Client: The target is a bacterial PadR family transcriptional regulator.

Target sequence: MMNIEKWQSQIRKGTLEFIILLTLRKEEFYGYELIKKIKSTIEIETSEGTIYPILTRLKTLAYVTTRWDNPESGMPRKYYKITNEGNKMLSLMTAEWKSYSGSINRLIED

Starting binder: SPDREATAAELRRRLTELRRKVIAQGGELVRAFGRAISRSQRRAAEADSEESLSAVRDATDYLEEAFQREAEERAQ

Co-folded model of the target and the binder:
Amino acid sequence: MMNIEKWQSQIRKGTLEFIILLTLRKEEFYGYELIKKIKSTIEIETSEGTIYPILTRLKTLAYVTTRWDNPESGMPRKYYKITNEGNKMLSLMTAEWKSYSGSINRLIED
Amino acid sequence: SPDREATAAELRRRLTELRRKVIAQGGELVRAFGRAISRSQRRAAEADSEESLSAVRDATDYLEEAFQREAEERAQ
């Protein structure tokens, strides 16, 4: 049975990799800050249990790279950054999204 | 305080074990964690209040959790 919460969950699940790469396009983030930024940007609940496995997969695919920060007085933090290959994939994903969403918008208007 | 000294000794023992595990993982993690482990070791030795000791405990907990998460990821 479809309900609006299940619909929202399916959309989020299907777009979260795209959203993560779009977020990392602008700047690198450490894990906690990235999750917080995504929550605030798309105003939906997501969790460390959902985001971190996706980040690991994107790293395995070489779309994301990581570095550990070693601040003089703070704690070490792991930062995530989009790679050149990630940017190329993001460009393809963006073009496909614009085409797909344009088609859906035409159906909505009809 | 004997209780405070025992707590500080336990924190130093945990940090020593953590350093051993970090070294076993390799140079990237040695560079990332080494300074913070050393700072926490010094703070444990210098702690002269329950507040300062609590701060060292919090730092030790953070470092252990951060390392454990990284080690688990690398094992996948």

Consultant: Every structure and binding outcome here is a computed prediction, not a measurement.

Client: The first candidate changes the binder by R35→L/A36→H/E70→D. What happens?

Consultant: On the target, R35 grazes N70 and E72, A36 rests on M75, and E70 touches W68 and salt-bridges K78. The candidate is a poorer predicted binder. H36 adds hydrogen bonds to target N70 and the G74 backbone, and D70 keeps the bridge, but binder F33 and R39 lose some packing, which may outweigh the gains.

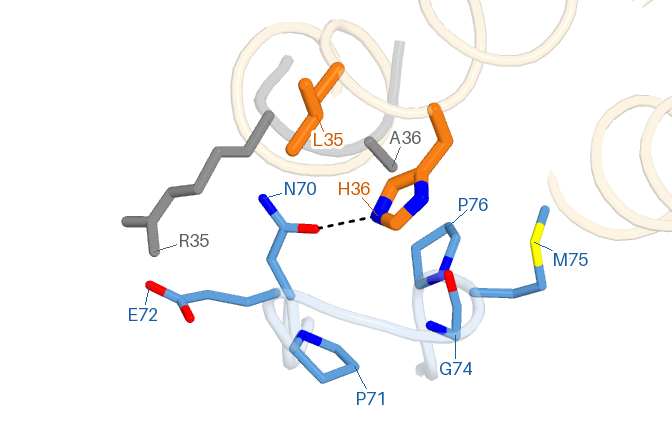
A36→H and R35→L near target N70, G74 and M75, with old side chains gray, new ones orange and target residues blue. Throughout, dashed lines are the polar contacts of just the one model drawn; only those that persist from model to model count as bonds in the text.

Client: And R31→H/R35→S/A66→L?

Consultant: All three only brush the target: R31 at N70, R35 at N70 and E72, and A66 at W68. Predicted affinity stays about level, so the start remains the current lead. S35 hydrogen-bonds to the target's P71 backbone and L66 meets its W68 and P76, without evident net benefit.

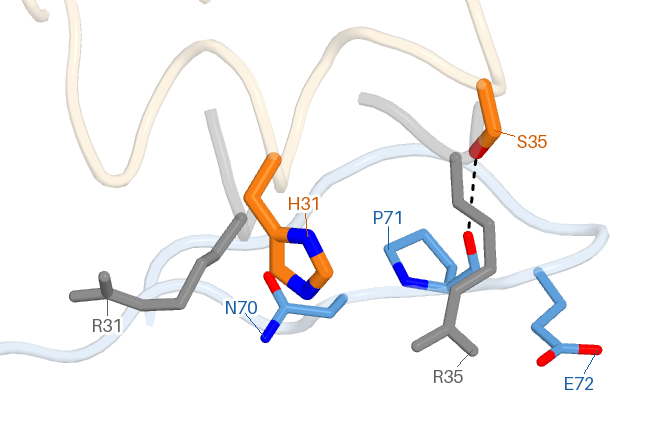
R35→S and R31→H beside target N70, P71 and E72.

Client: What about E28→M/R35→H/E70→Y?

Consultant: E28 and E70 lie against target W68, E70 pairs with target K78, and R35 is peripheral. This candidate is far less likely to bind, by the model, and has no reliable placement. Losing the charge pair is one possible cause.

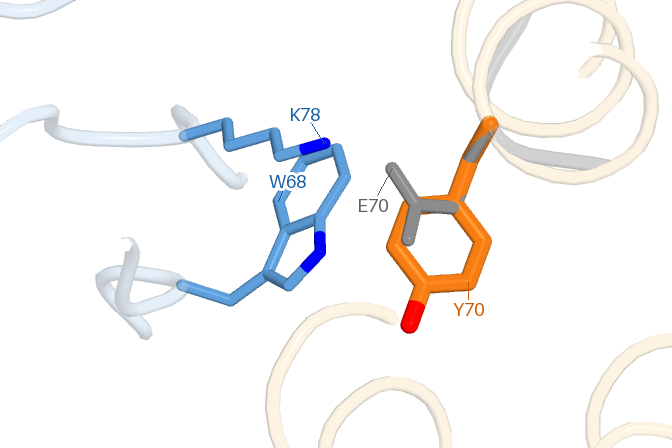
E70→Y overlaid on the earlier design's pose, with target W68 and K78.

Client: How does A32→M/E70→W/E73→Q fare?

Consultant: A32 and E70 touch target W68, E73 hydrogen-bonds to target T56, and both glutamates bridge to target K78. Predicted affinity falls steeply. No trustworthy complex emerges, perhaps because both acidic partners of that lysine are gone.

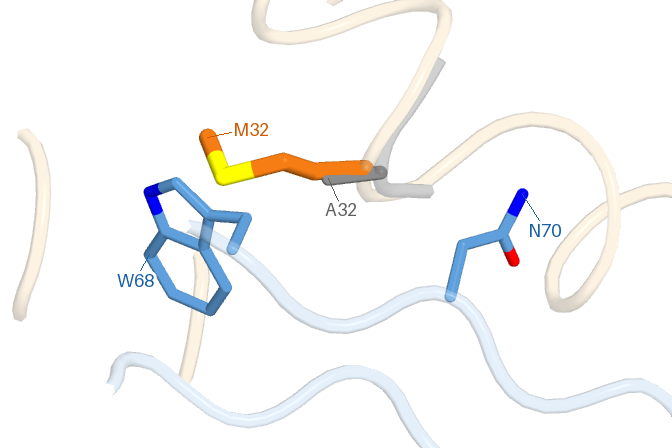
A32→M overlaid on the earlier design's pose, with target W68 and N70.

Client: What of L29→I/A32→L/Y62→M?

Consultant: L29 and A32 in helix 2 contact target W68. Y62 in helix 3 lies against target M75 and P76 and hydrogen-bonds to the latter's backbone. The candidate is far inferior by the score. The binder shifts, I29 and L32 make no lasting contact, and M62 meets target W68 and P76. Backbone hydrogen bonds to target P76 and G74 vanish, and may have been holding the alignment.

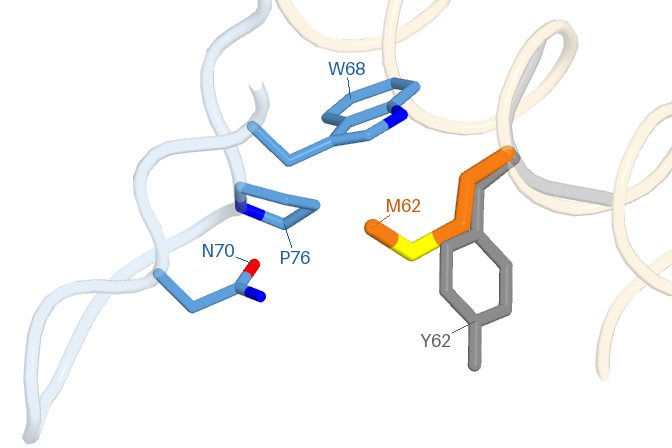
Y62→M near target W68, N70 and P76, with the old binder overlaid on the new pose.

Client: And A32→H/S40→T/E65→R?

Consultant: A32 touches target W68, while S40 and E65 have no stable partner. This candidate is predicted to bind more tightly and becomes the current lead. H32 keeps the packing and hydrogen-bonds to target W68 and N70, R65 salt-bridges target E48, and T40 grazes target M75. Binder E28 and L29 let go of W68. A polar ring and a complementary charge plausibly help, though neither is isolated.

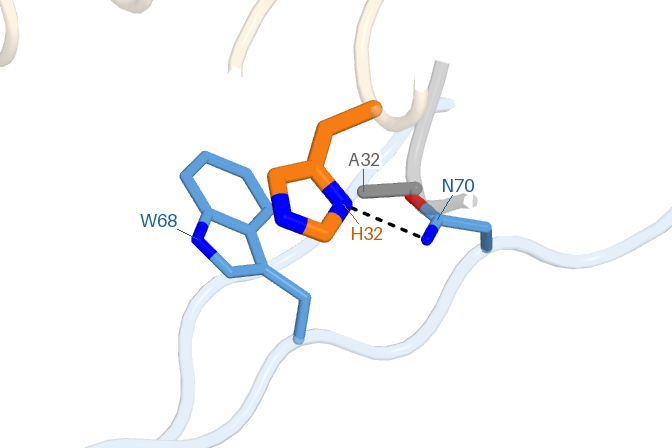
A32→H with target W68 and N70.

Client: From there, what does H32→L/E70→S/E73→R do?

Consultant: H32 bonds to target W68 and N70, E70 bridges target K78, and E73 now bridges target K59 and K78. The result is a much poorer predicted binder with no dependable pose. Leucine cannot make histidine's hydrogen bonds, and arginine probably repels the lysines.

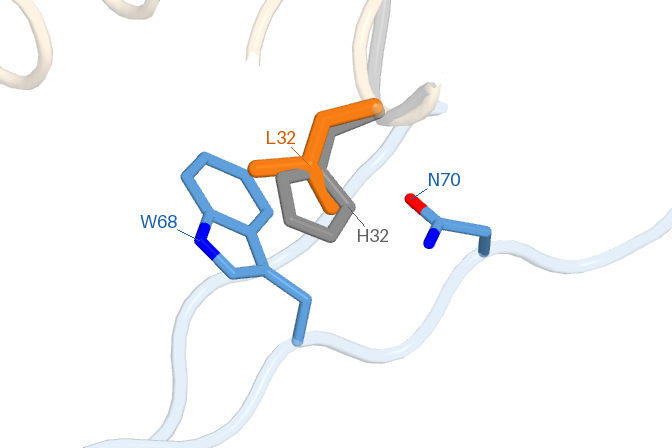
H32→L overlaid on the earlier design's pose, with target W68 and N70.

Client: How about R31→E/R43→N/Y62→L?

Consultant: R31 skims target N70, R43 has no regular contact, and Y62 holds target M75 and P76. Predicted affinity drops sharply. E31 and N43 sit free, and L62 retains only M75. Losing tyrosine's packing and hydrogen bond at target P76 seems the likeliest cause.

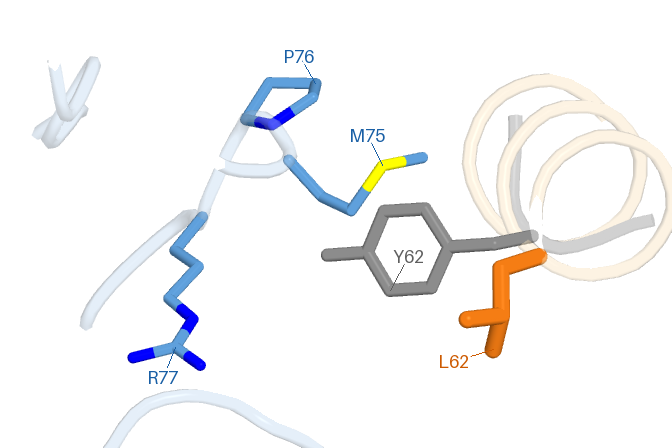
Y62→L beside target M75, P76 and R77.

Client: And H32→R/L63→F/R69→M?

Consultant: On the target, H32 engages W68 and N70, L63 sits against M75 and P76, and R69 bridges E48 while touching Y52. By the model, binding is much less likely. The placement is too uncertain to read contacts, so crowding by the larger residues at 32 and 63 is only a guess.

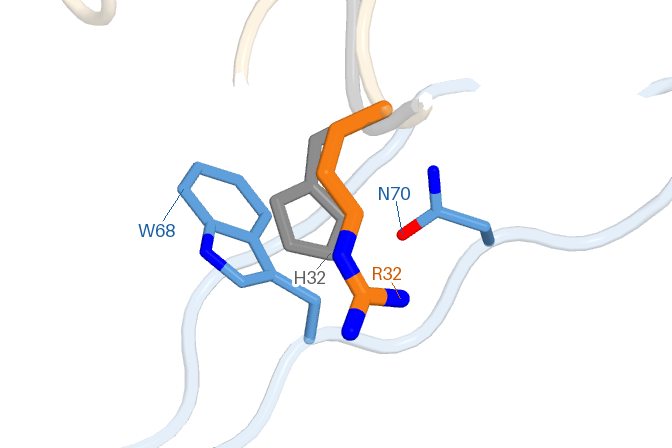
H32→R with target W68 and N70.

Client: What comes of R39→W/R65→Q/E70→D?

Consultant: R39 hydrogen-bonds to the target's loop backbone at E72 and G74, while R65 and E70 pair with target E48 and K78 respectively. The candidate is predicted to bind more weakly. W39 merely leans on target M75, Q65 hardly reaches E48, and D70 keeps its bridge. Packing apparently fails to replace the lost polar contacts.

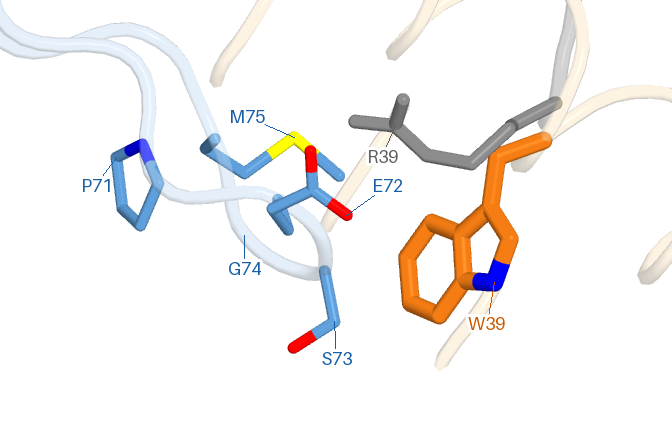
R39→W along the target loop from P71 to M75.

Client: And A36→Q/R39→Y/R69→N?

Consultant: A36 touches target M75, R39 grips the target's loop backbone, and R69 contacts target E48 and Y52. By the score, this one is greatly inferior. Q36 gains packing and a bond to the target's G74 backbone, but Y39 disengages and N69 keeps only Y52. Losing both arginines' polar contacts probably dominates.

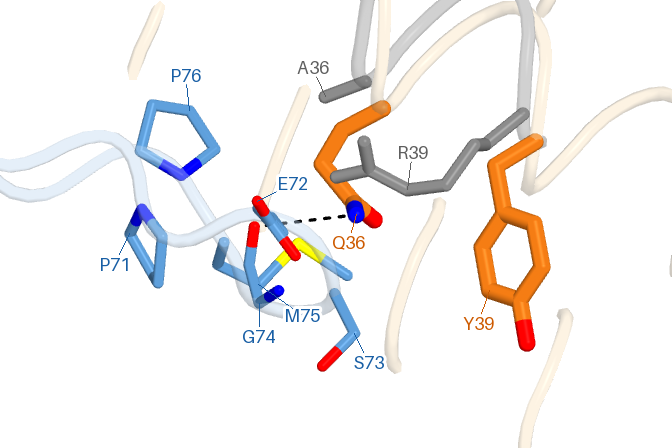
A36→Q and R39→Y near target E72, G74, M75 and P76.

Client: What about E5→T/A36→F/R43→K?

Consultant: Only A36 has a steady partner, target M75. Predicted binding is essentially unchanged, and the current lead stands. F36 spreads across the target loop, while binder F33 and R39 lose some packing, so the effects may cancel.

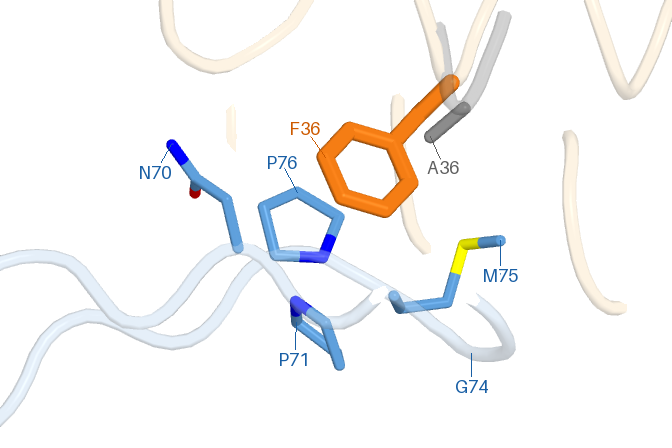
A36→F with target N70, P71, G74, M75 and P76.

Client: How does A36→S/R43→W/R69→W do?

Consultant: A36 meets target M75, R43 is unengaged, and R69 bridges target E48 and touches its Y52. Predicted affinity falls. On the target, S36 bonds to the G74 backbone, W43 brushes M75, and W69 lies against Y52 and P53. Nothing replaces the lost bridge to E48, which may be the cost.

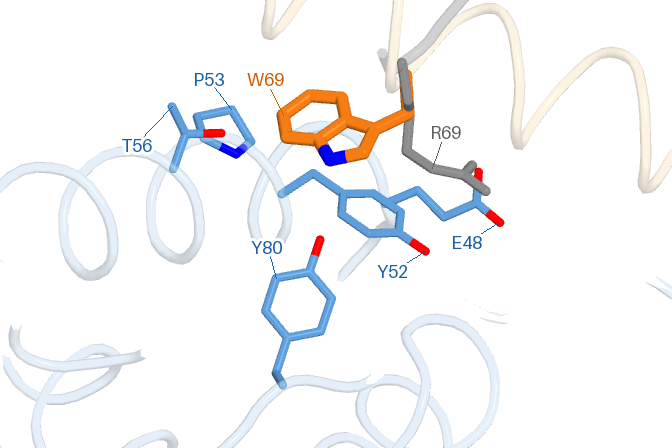
R69→W near target E48, Y52 and P53.

Client: And A59→R/E73→A/Q76→N?

Consultant: Binder A59 touches target M75, E73 bridges target K59 and K78, and binder Q76 grazes target T56. This is a poorer predicted binder. R59 still meets M75, but A73 only skims T56 and N76 drifts free. The missing salt bridges are the likely reason.

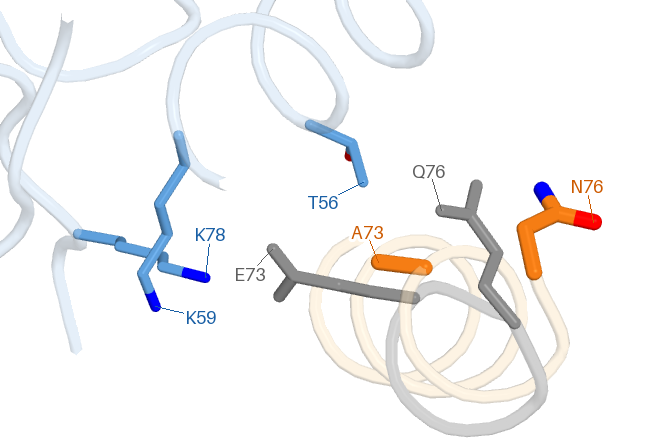
E73→A and Q76→N with target T56, K59 and K78.

Client: What happens with A66→T/R69→W/E73→D?

Consultant: A66 has no lasting contact, R69 engages target E48 and Y52, and E73 pairs with target K59 and K78. Predicted affinity rises, making this the current lead. On the target, T66 meets W68, W69 hydrogen-bonds to E48 and covers G49 and Y52, and D73 keeps both bridges while bonding to T56. Since R69→W also appears in a losing candidate, its value may depend on neighbors that let it reach E48.

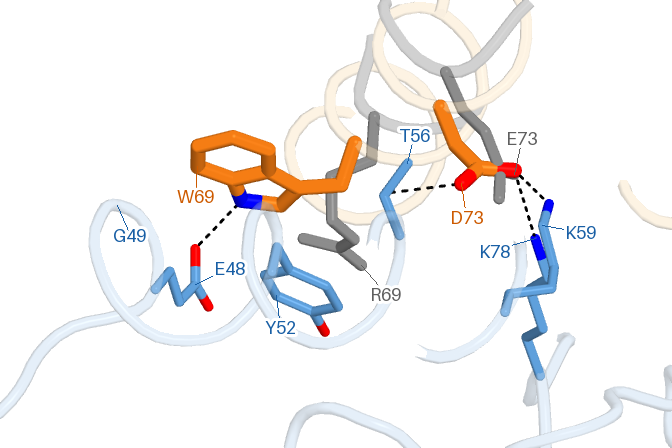
E73→D and R69→W with target E48, G49, Y52, T56, K59 and K78.

Client: And E5→N/Q41→I/D61→V?

Consultant: These sit one in each helix, none steadily touching the target. The candidate is about equal by the score and is not kept. The new residues also stay off the interface, which presumably explains it.

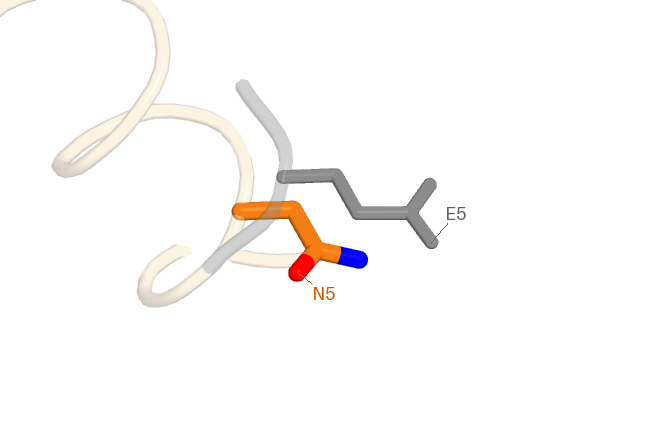
E5→N, with no target residue near enough to draw.

Client: What about Y62→F/T66→S/D73→S?

Consultant: On the target, Y62 holds M75 and P76, T66 touches W68, and D73 engages T56, K59 and K78. The candidate is predicted to bind far more weakly. F62 loses the backbone bond and settles against target Y30, M75 and R77, S66 leaves W68, and S73 turns to target Y52. Binder W69 also loses its hydrogen bond. Removing the tyrosine hydroxyl and the acid could both contribute.

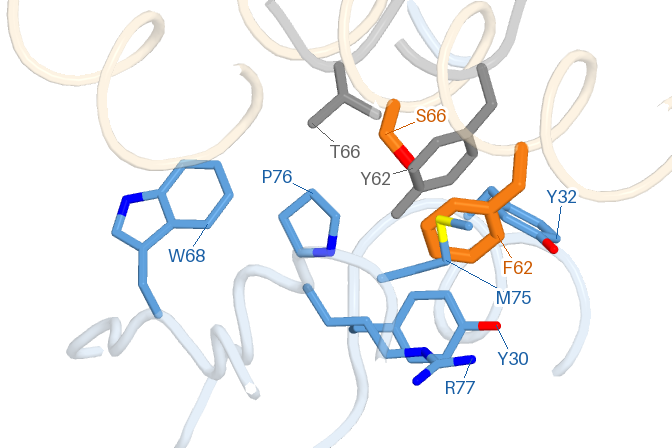
Y62→F and T66→S near target Y30, W68, M75, P76 and R77.

Client: Which design is best overall?

Consultant: The one carrying A32→H/S40→T/E65→R/A66→T/R69→W/E73→D. It is a far better predicted binder than the start, with a confidently modeled interface.

Final sequence: SPDREATAAELRRRLTELRRKVIAQGGELVRHFGRAISRTQRRAAEADSEESLSAVRDATDYLERTFQWEAEDRAQ

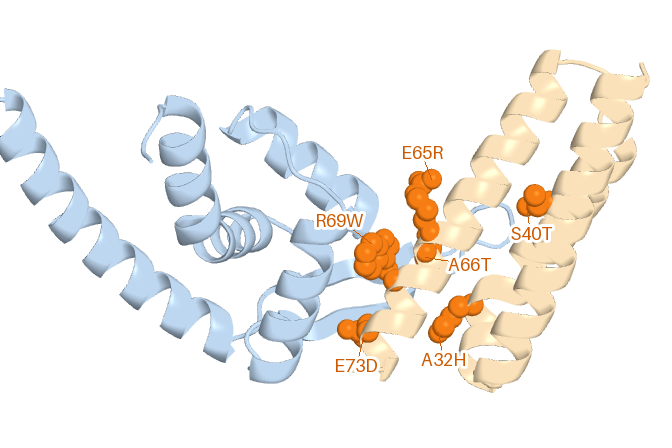
The final complex, with the target pale blue, the binder pale orange and side chains that differ from the start as orange spheres.

Client: So what does this target want from a binder?

Consultant: Substitutions come in groups, so individual roles are inferred. Around target W68 and the following loop, the predictions favor a hydrogen-bonding histidine at binder position 32, packing from F33, L63 and T66, and backbone hydrogen bonds from R39 and Y62. Along helix 3, they favor acids at 70 and 73 facing the target's lysines, arginine at 65 facing its E48, and, alongside T66 and D73, tryptophan at 69 against its E48 and Y52.

They argue against replacing R39 or Y62, or removing either acid, since every candidate doing so fares worse. Even aspartate at 70 appears only in poorer candidates. Extra contacts from position 36 bring no net predicted gain in the combinations tried, and neither do changes confined to positions away from the interface.